# A nanobody against a DUF721 domain-containing protein

A phenylalanine juts from a helix of our target, a DUF721 domain-containing protein from a Gammaproteobacteria bacterium, and a nanobody gathers around its ring. Every structure and outcome here is a computed prediction, and none comes from an experiment.

Target sequence: MKKISSFLPKHVINKQDLLTHINTQLNHILEDKLKTKVTITSIKDNILIVFCEDSSVATLMRFEKHRYLKLLNQNSRIKILDMKICI

Starting nanobody: QVQLQESGGGLVQAGGSLRLSCAASGSTDSIEYMGWYRQAPGKEREFVAAISRSRITAYADSVKGRFTISRDNAKNTVYLQMNSLKPEDTAVYYCAVILKYDSTRLYWGQGTQVTVSS

Predicted complex (target, then binder):
């Protein structure tokens, strides 16, 4: 894809790169069956917005949130304060 | 502020059953999720099962179909019915809860030993 001298603001590019990085890290942490059922869709005020396929996946993610936050923050470019788990 | 007491652990032969209980006391109105983790010697503590206040359940793949989690909201007690036990289920089982005020933190019990002999 060609851009007009990459006119996009630097912070927009960094947000896309950041979201891609964090999703990659979460996929390394998730068990295989969960990788297709859980997606980080945005980051708002250092909180990850995470969508889950159904209520059972959401229950698991909410119960495991403490571990996922700990692991994600070990290599994070920003401090991740929380996950908001959505269905 | 929340105290958890596990019970029901012990020694059982492979193929047997055990029922774990965990009673919560203290500021129990704030409990949203209850569940179980386990830790075998030399291994990391691993998720086993969780149940929401509305009784939506989740299980680790390794126990699905053999273990059943349930809760009594009036008693603030969670149960784990463990059937068809295998030696690889041998571990210290920990009760854990999530409070509505801080969903990023688990509160842990002291654990109960489950030993499954061949």
């Amino acid at each position: 894809m060609k851009k007009i001298s990459s006119f996009l603001p630097k912070h927009v590019i960094n947000k896309q790169d950041l979201l891609t990085h964090i999703n990659t890290q979460l996929n390394h942490i998730l068990e295989d069956k969960l990788k297709t059922k859980v997606t980080i869709t945005s980051i708002k005020d250092n909180i990850l917005i995470v969508f889950c396929e159904d209520s059972s996946v959401a229950t698991l993610m909410r119960f495991e949130k403490h571990r996922y936050l700990k692991l994600l923050n070990q290599n994070s470019r920003i401090k991740i304060l929380d996950m908001k788990i959505c269905i | 502020q929340v105290q958890l007491q596990e019970s029901g652990g012990g020694l059982v032969q492979a193929g047997g059953s055990l029922r774990l209980s965990c009673a919560a006391s203290g500021s129990t109105d704030s409990i949203e999720y209850m569940g179980w983790y386990r830790q075998a010697p030399g291994k990391e503590r691993e998720f086993v099962a969780a149940i929401s206040r509305s009784r939506i359940t989740a299980y680790a793949d390794s126990v699905k179909g053999r273990f059943t989690i349930s809760r009594d909201n009036a008693k603030n007690t969670v149960y784990l019915q463990m059937n068809s036990l295998k030696p690889e289920d041998t571990a210290v089982y920990y009760c854990a809860v999530i409070l509505k005020y801080d969903s990023t933190r688990l509160y842990w019990g002291q654990g109960t030993q489950v030993t499954v002999s061949s």

Numbering runs sequentially along each chain, with no antibody scheme. That phenylalanine is the target's F63, surrounded at the start by the binder's Y33, Y37, F47, A50, I98 and L106. Mutations are always in the binder, and each mutant is built on, and compared with, the running best.

## CDR2 and CDR3 along the target helix

Problem. Binder T57 makes a backbone hydrogen bond to target S56, and binder I98 rests against target F63. Changing T to P at position 57 and I to L at position 98 would impair predicted recognition. True?

Solution. Not true; predicted recognition improves, and this mutant becomes the running best. P57 keeps the hydrogen bond, while L98 lies against target R62. Binder Y37 gains contact with target H66, binder A96 with target F63, and binder I56 adds a backbone hydrogen bond to target T59. Proline may steady CDR2, but neither mutation can take sole credit.

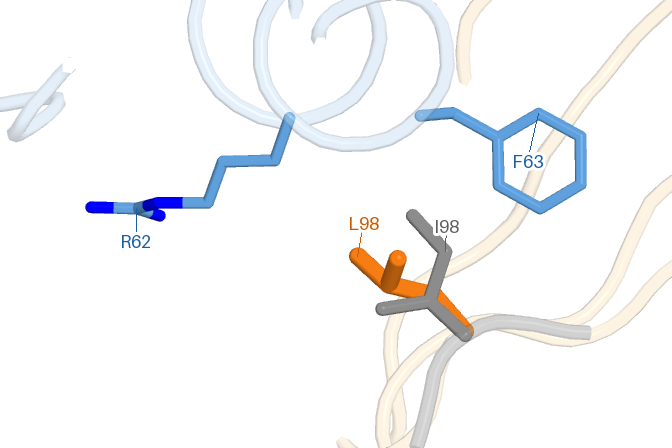
I to L at position 98 near target R62 and F63, with the old side chain gray, the new one orange and target residues blue. Dashes in these pictures mark polar contacts in a single prediction; only those that persist from model to model count as bonds in the text.

Problem. Binder I56 lies against target S55 and S56, besides its bond to target T59. What happens to modelled binding if we change I to V at position 56?

Solution. Nothing really; it is roughly unchanged, and the running best stands. V56 keeps these contacts, and binder Y37 trades packing for a hydrogen bond with target H66. Isoleucine's extra carbon seems dispensable.

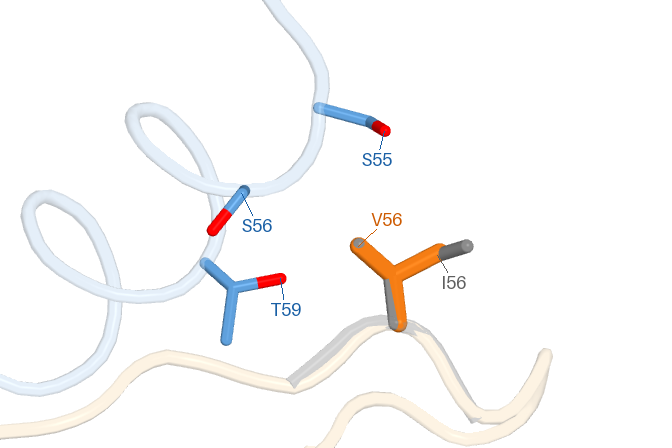
I to V at position 56, beside target S55, S56 and T59.

## CDR1 and CDR2 facing the target's S55 to F63

Problem. Binder G35 only grazes target F63. Is G to Q at position 35 expected to increase affinity?

Solution. No; a large decrease is expected, and the mutant has no reliable pose. Glycine has no side chain, so it probably leaves room for the target's ring that glutamine would fill.

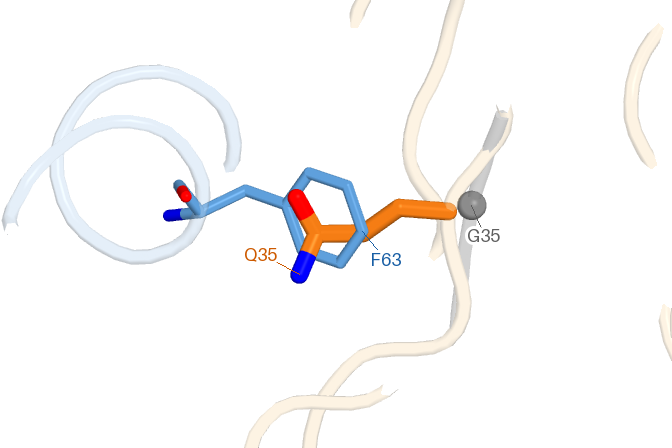
G to Q at position 35, overlaid on the earlier pose by target F63.

Problem. Binder G35 just reaches target F63, as binder I51 does target T59. Does G to D at position 35, with I to R at position 51, reduce predicted affinity?

Solution. Yes, it falls sharply, and the placement becomes uncertain. Aspartate may crowd the ring with a charge, and arginine may disturb the nanobody's own packing. Either could be responsible.

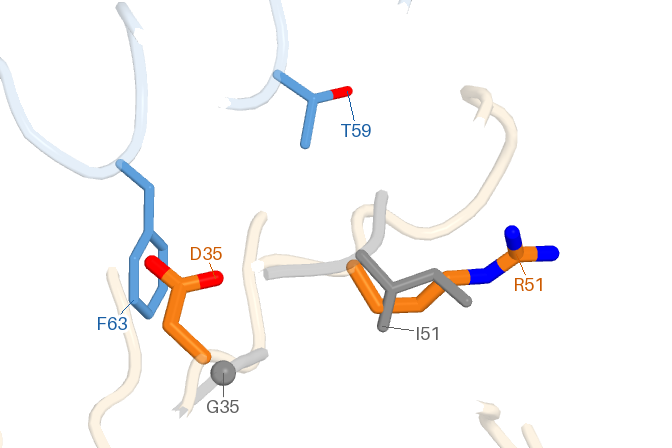
G to D at position 35 and I to R at position 51, overlaid on the earlier pose by target T59 and F63.

Problem. Binder I56 meets target S55, S56 and T59, while binder Y59 brushes target L60. Changing I to L at position 56 and Y to N at position 59 would impair predicted recognition. True?

Solution. True, predicted recognition is badly impaired, with no dependable pose. Leucine lacks the branch next to the backbone that isoleucine and valine share, which may matter here. Losing the tyrosine could also contribute.

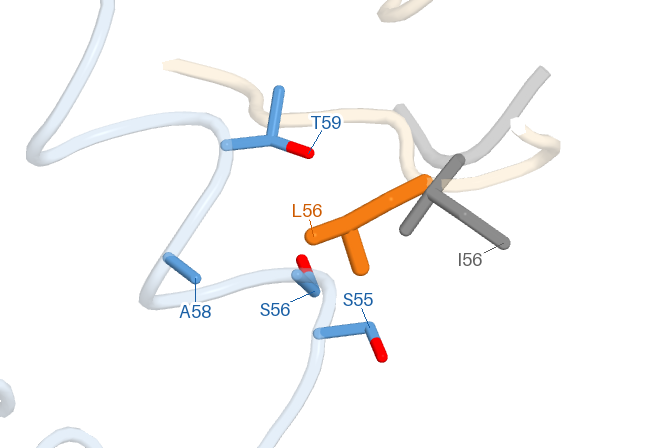
I to L at position 56, overlaid on the earlier pose by target S55, S56 and T59.

Problem. Binder Y33 lies against target T59, R62 and F63 and hydrogen-bonds to that arginine, while binder I51 skims target T59. What happens to modelled binding with Y to W at position 33 and I to L at position 51?

Solution. It gets much weaker, and no trustworthy complex emerges. Tryptophan is bulkier and lacks tyrosine's hydroxyl, so it may fit poorly, though the leucine's share is unknown.

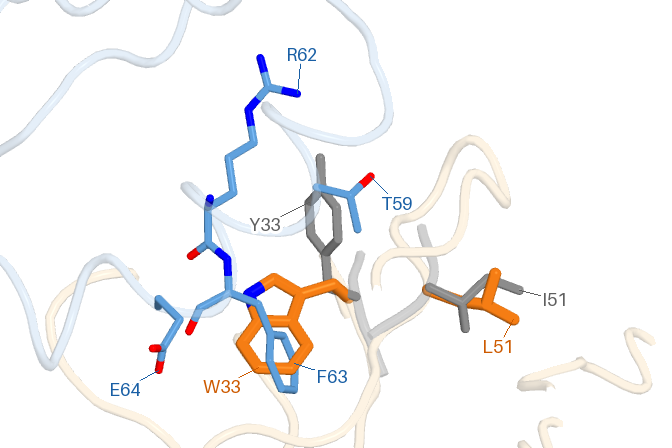
Y to W at position 33 and I to L at position 51, overlaid on the earlier pose by target T59, R62 and F63.

Problem. Binder I56 touches target S55, S56 and T59, and the backbone of binder P57 bonds to target S56. Is I to Y at position 56, with P to S at position 57, expected to increase affinity?

Solution. No; a large decrease is expected. S57 keeps the backbone bond, but Y56 touches only target S55, and binder A58 loses contact with target T59. A large ring, a looser backbone or both may lift CDR2 off the helix.

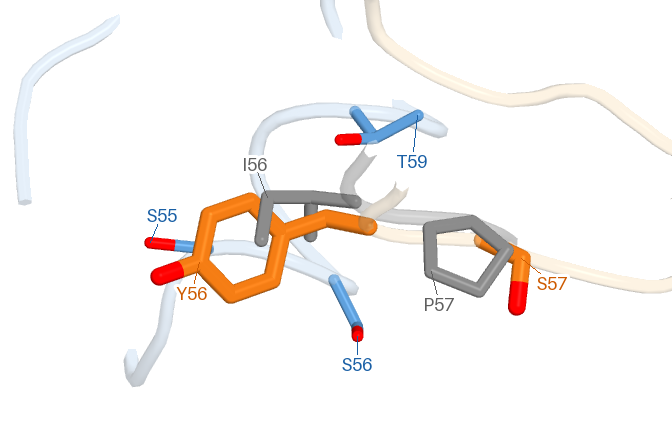
I to Y at position 56 and P to S at position 57, beside target S55, S56 and T59.

Problem. Binder Y33 spans target T59, R62 and F63, and binder A96 also touches target F63. Does Y to W at position 33, with A to P at position 96, reduce predicted affinity?

Solution. Yes, greatly, and the pose is unresolved. Tryptophan is again a suspect, but it has not been tried alone, and proline could distort the strand leading into CDR3.

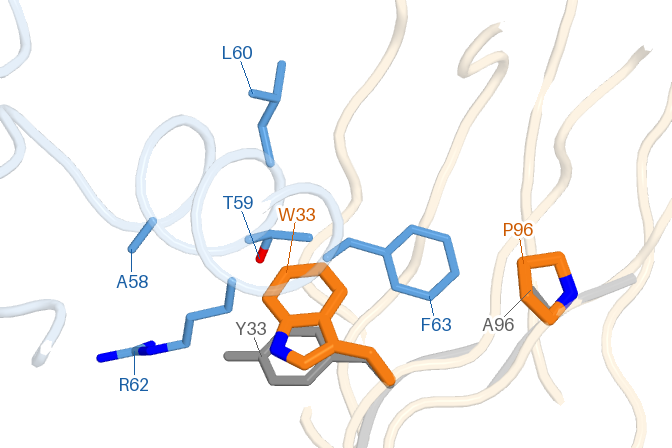
Y to W at position 33 and A to P at position 96, overlaid on the earlier pose by target T59, R62 and F63.

Problem. Binder Y33 offers its ring to target T59, R62 and F63, and a hydrogen bond to the arginine. Changing Y to D at position 33 would impair predicted recognition. True?

Solution. Not true; predicted recognition improves, and D33 joins P57 and L98 in the running best. It forms a salt bridge with target R62 and still touches target F63. Binder Y37 now hydrogen-bonds to the target's F63 backbone and to H66 in place of packing there, and binder W108 reaches target H66. A short acid apparently complements the arginine while letting its neighbours settle.

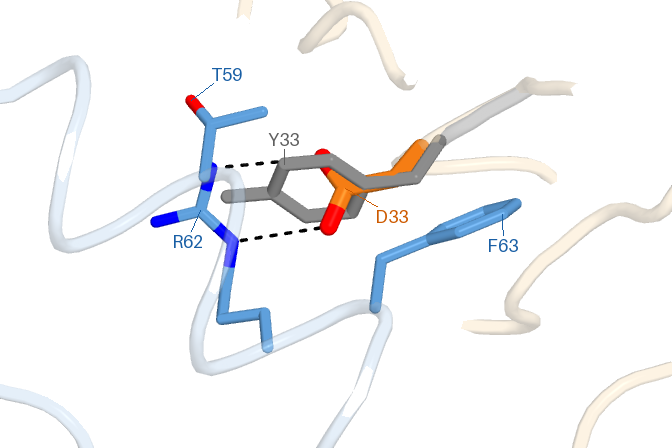
Y to D at position 33, beside target T59, R62 and F63.

Problem. Binder S52 lightly touches target T59 and R62, and binder A58 sits against target T59 and L60. What happens to modelled binding with S to D at position 52 and A to V at position 58?

Solution. It gets weaker. D52 forms its own salt bridge to target R62 and V58 additionally reaches target S56, but binder I56 loses its backbone bond to target T59. Valine may wedge the loop outward, or another acid may add little where binder D33 already serves. More contacts need not mean a better fit.

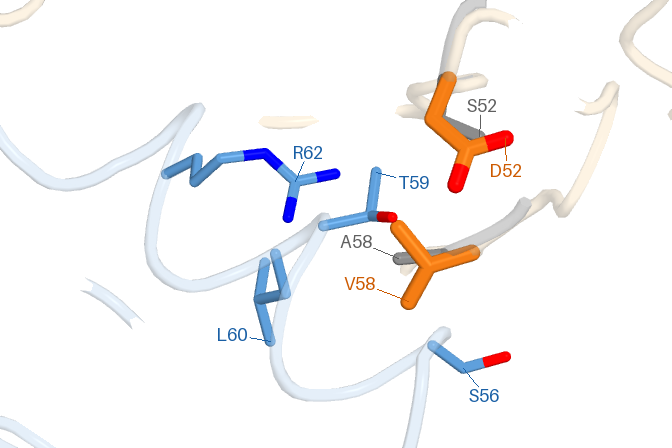
A to V at position 58 and S to D at position 52, beside target S56, T59, L60 and R62.

Problem. Binder D33 pairs with target R62 and touches target F63, while binder P57 bonds to target S56. Is D to Y at position 33, with P to A at position 57, expected to increase affinity?

Solution. No; a decrease is expected. Y33 regains its former contacts and A57 keeps the backbone bond, but the salt bridge goes, as does binder Y37's bond to the target's F63 backbone. This fits the earlier preference for aspartate, although losing proline may add to the cost.

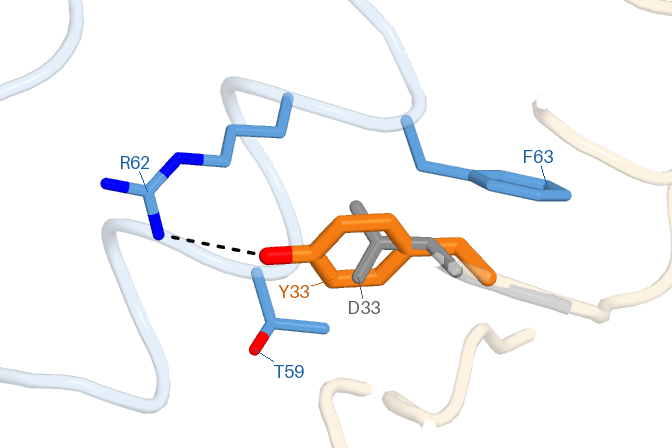
D to Y at position 33, beside target T59, R62 and F63.

## CDR3 and its neighbours near the target's R62 to H66

Problem. Binder Y59 has only a glancing contact with target L60, as does binder R105 with target H66. Does Y to E at position 59, with R to L at position 105, reduce predicted affinity?

Solution. No, it stays about the same, and neither mutation is kept. E59 finds no lasting partner, and L105 still only brushes target H66. Both positions seem peripheral, which shifts suspicion for the earlier L56 and N59 mutant toward its leucine.

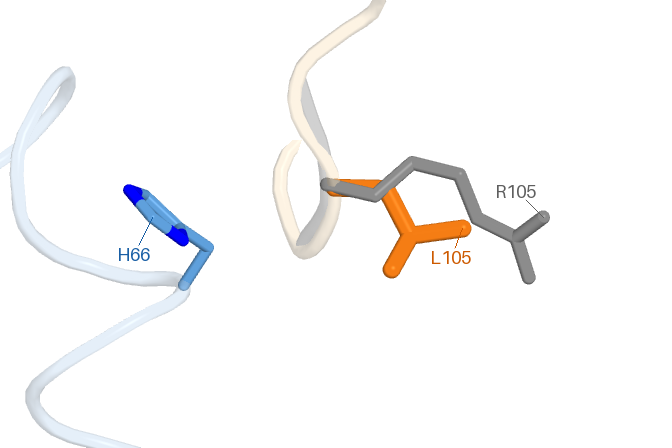
R to L at position 105, beside target H66.

Problem. Binder I56 meets target S55, S56 and T59, and binder L98 leans on target R62. Changing I to F at position 56 and L to F at position 98 would impair predicted recognition. True?

Solution. True, and the predicted loss is large, with no clear docking position. Either ring may be too bulky, though every residue tried at position 56 other than isoleucine or valine has come with a steep drop.

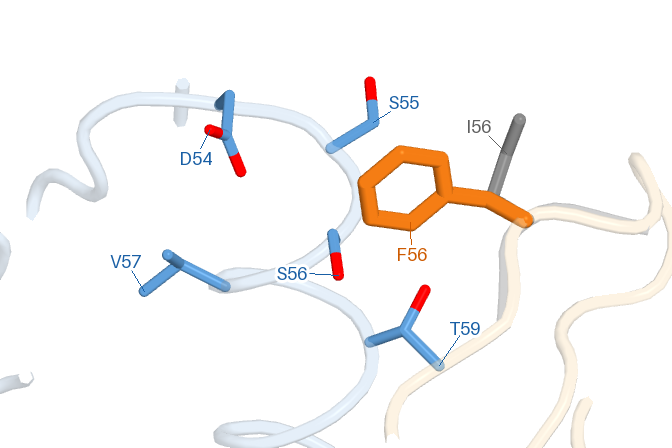
I to F at position 56, overlaid on the earlier pose by target S55, S56 and T59.

Problem. Binder L106 nestles against target F63 and H66. What happens to modelled binding with L to Y at position 106?

Solution. It gets much weaker. Y106 keeps both contacts and hydrogen-bonds to the target's F63 backbone, and binder L98 gains contact with that residue. But binder Y37 loses its bond to target H66, and binder T104 leaves target L69 and D82. The larger ring probably displaces CDR3, costing more than it adds.

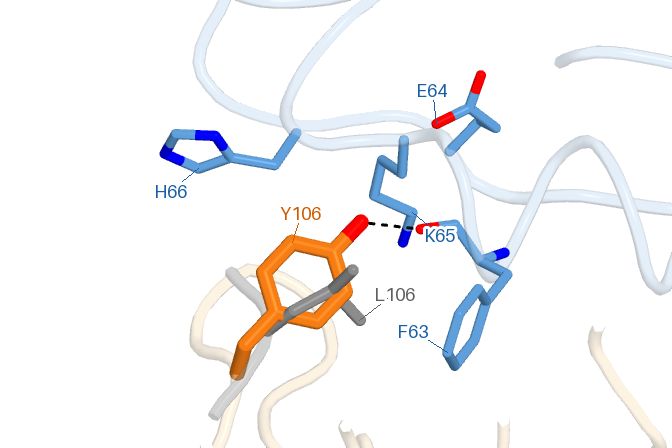
L to Y at position 106, beside target F63, E64, K65 and H66.

Problem. Binder D33 bridges to target R62, and both it and binder A96 touch target F63. Is D to Q at position 33, with A to Y at position 96, expected to increase affinity?

Solution. No; a large decrease is expected, and the pose cannot be trusted. Glutamine gives up the charge, while tyrosine may crowd the target's ring. Their effects cannot be separated.

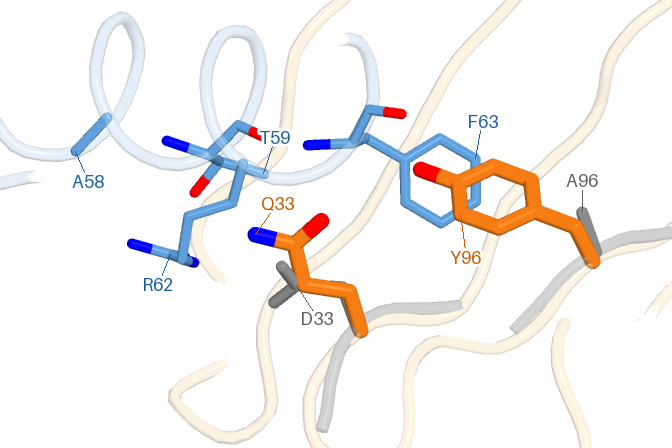
D to Q at position 33 and A to Y at position 96, overlaid on the earlier pose by target T59, R62 and F63.

Problem. Binder L98 rests on target R62. Does L to D at position 98 reduce predicted affinity?

Solution. Yes, severely, leaving no convincing pose. An acid beside an arginine sounds attractive, but this position also borders target F63 and probably needs a nonpolar side chain of moderate size. Repulsion from binder D33 is possible too.

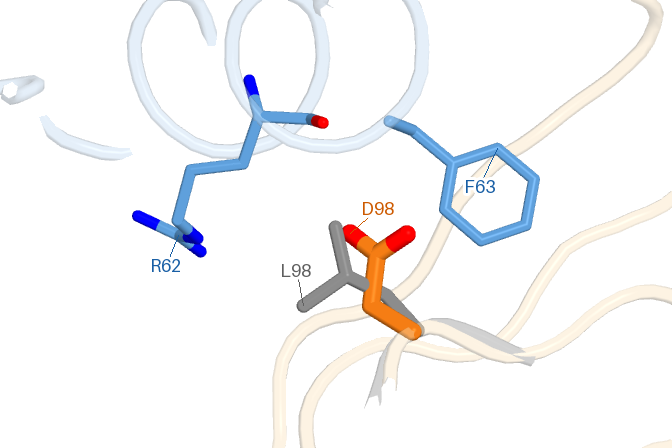
L to D at position 98, overlaid on the earlier pose by target R62 and F63.

## The surface around the target's T59

Problem. Binder G35 grazes target F63, and binder A58 fits against target T59 and L60. Changing G to I at position 35 and A to L at position 58 would impair predicted recognition. True?

Solution. True, predicted recognition suffers greatly, and the arrangement is uncertain. Every mutant enlarging either position has lost ground, suggesting tight spaces, though only position 35 has been changed alone.

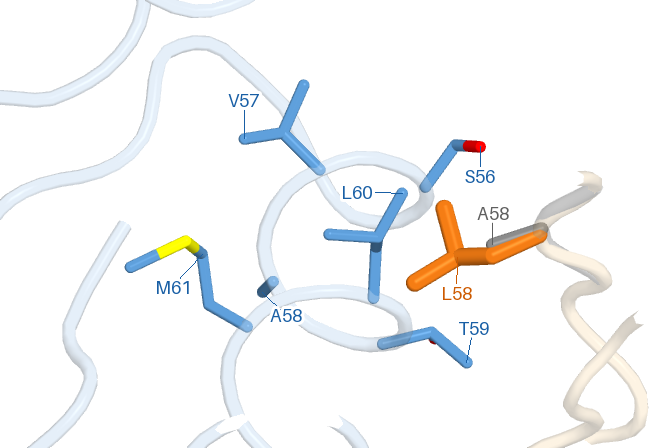
A to L at position 58, overlaid on the earlier pose by target S56, T59 and L60.

Problem. Binder S52 sits at the edge of target T59 and R62. What happens to modelled binding with S to N at position 52?

Solution. Very little, so serine stays. N52 hydrogen-bonds to target T59 and binder L98 gains contact with target F63, while binder K64 approaches the likewise positive target K33. These changes may cancel, or each may matter little.

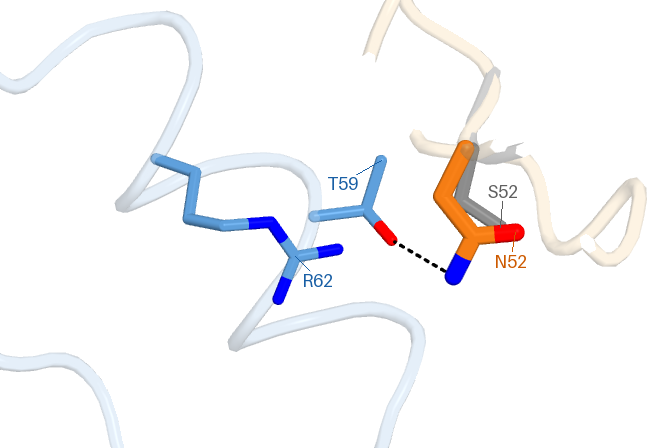
S to N at position 52, beside target T59 and R62.

Problem. Binder I56 still contacts target S55 and S56 and bonds to target T59. With D33 now in the binder, is I to V at position 56 expected to increase affinity?

Solution. No; essentially no change is expected, and isoleucine stays. V56 preserves those contacts, and binder K64 moves near target K33 at no evident cost. Either of these similarly branched side chains seems to fit.

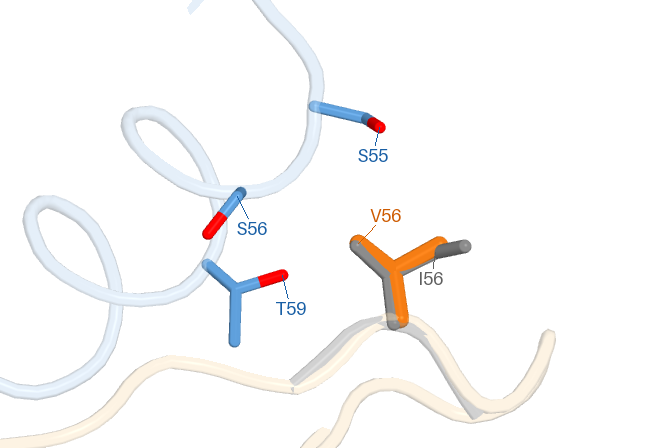
I to V at position 56, beside target S55, S56 and T59.

## The whole interface

The best design overall carries Y to D at position 33, T to P at position 57 and I to L at position 98. Its predicted binding is far better than the start's, and its interface is modelled with confidence.

Final nanobody: QVQLQESGGGLVQAGGSLRLSCAASGSTDSIEDMGWYRQAPGKEREFVAAISRSRIPAYADSVKGRFTISRDNAKNTVYLQMNSLKPEDTAVYYCAVLLKYDSTRLYWGQGTQVTVSS

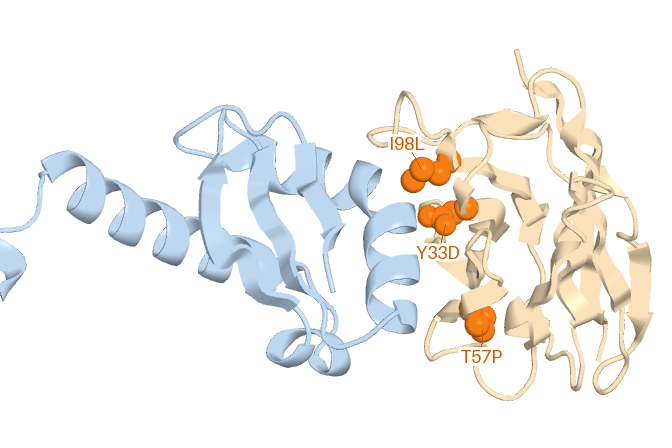
The final complex, with the target pale blue, the binder pale orange and side chains that differ from the start as orange spheres.

The predictions favor a close, uncrowded cradle for target F63, formed by binder Y37, F47, A50, A96 and L106, with glycine leaving space at position 35. Next to it, target R62 is best met by a short acid at binder position 33 and a nonpolar residue such as leucine at position 98.

Along the target's S55 to L60, they favor isoleucine or valine at binder position 56 and a small alanine at 58, with backbone hydrogen bonds intact. Proline suits position 57, although its benefit is never isolated. At the edges, binder D61 pairs with target K33, binder S103 bonds to target K65, and binder T104 meets target L69 and D82, all without being mutated. Binder positions 59 and 105 look more forgiving.

The predictions argue most directly against a larger residue at binder position 35, an acid at 98 and tyrosine at 106. Paired mutations also caution against bulk at 33, 56, 58 and 96. Against this target, a new hydrogen bond or salt bridge appears worthwhile only when the surrounding fit survives.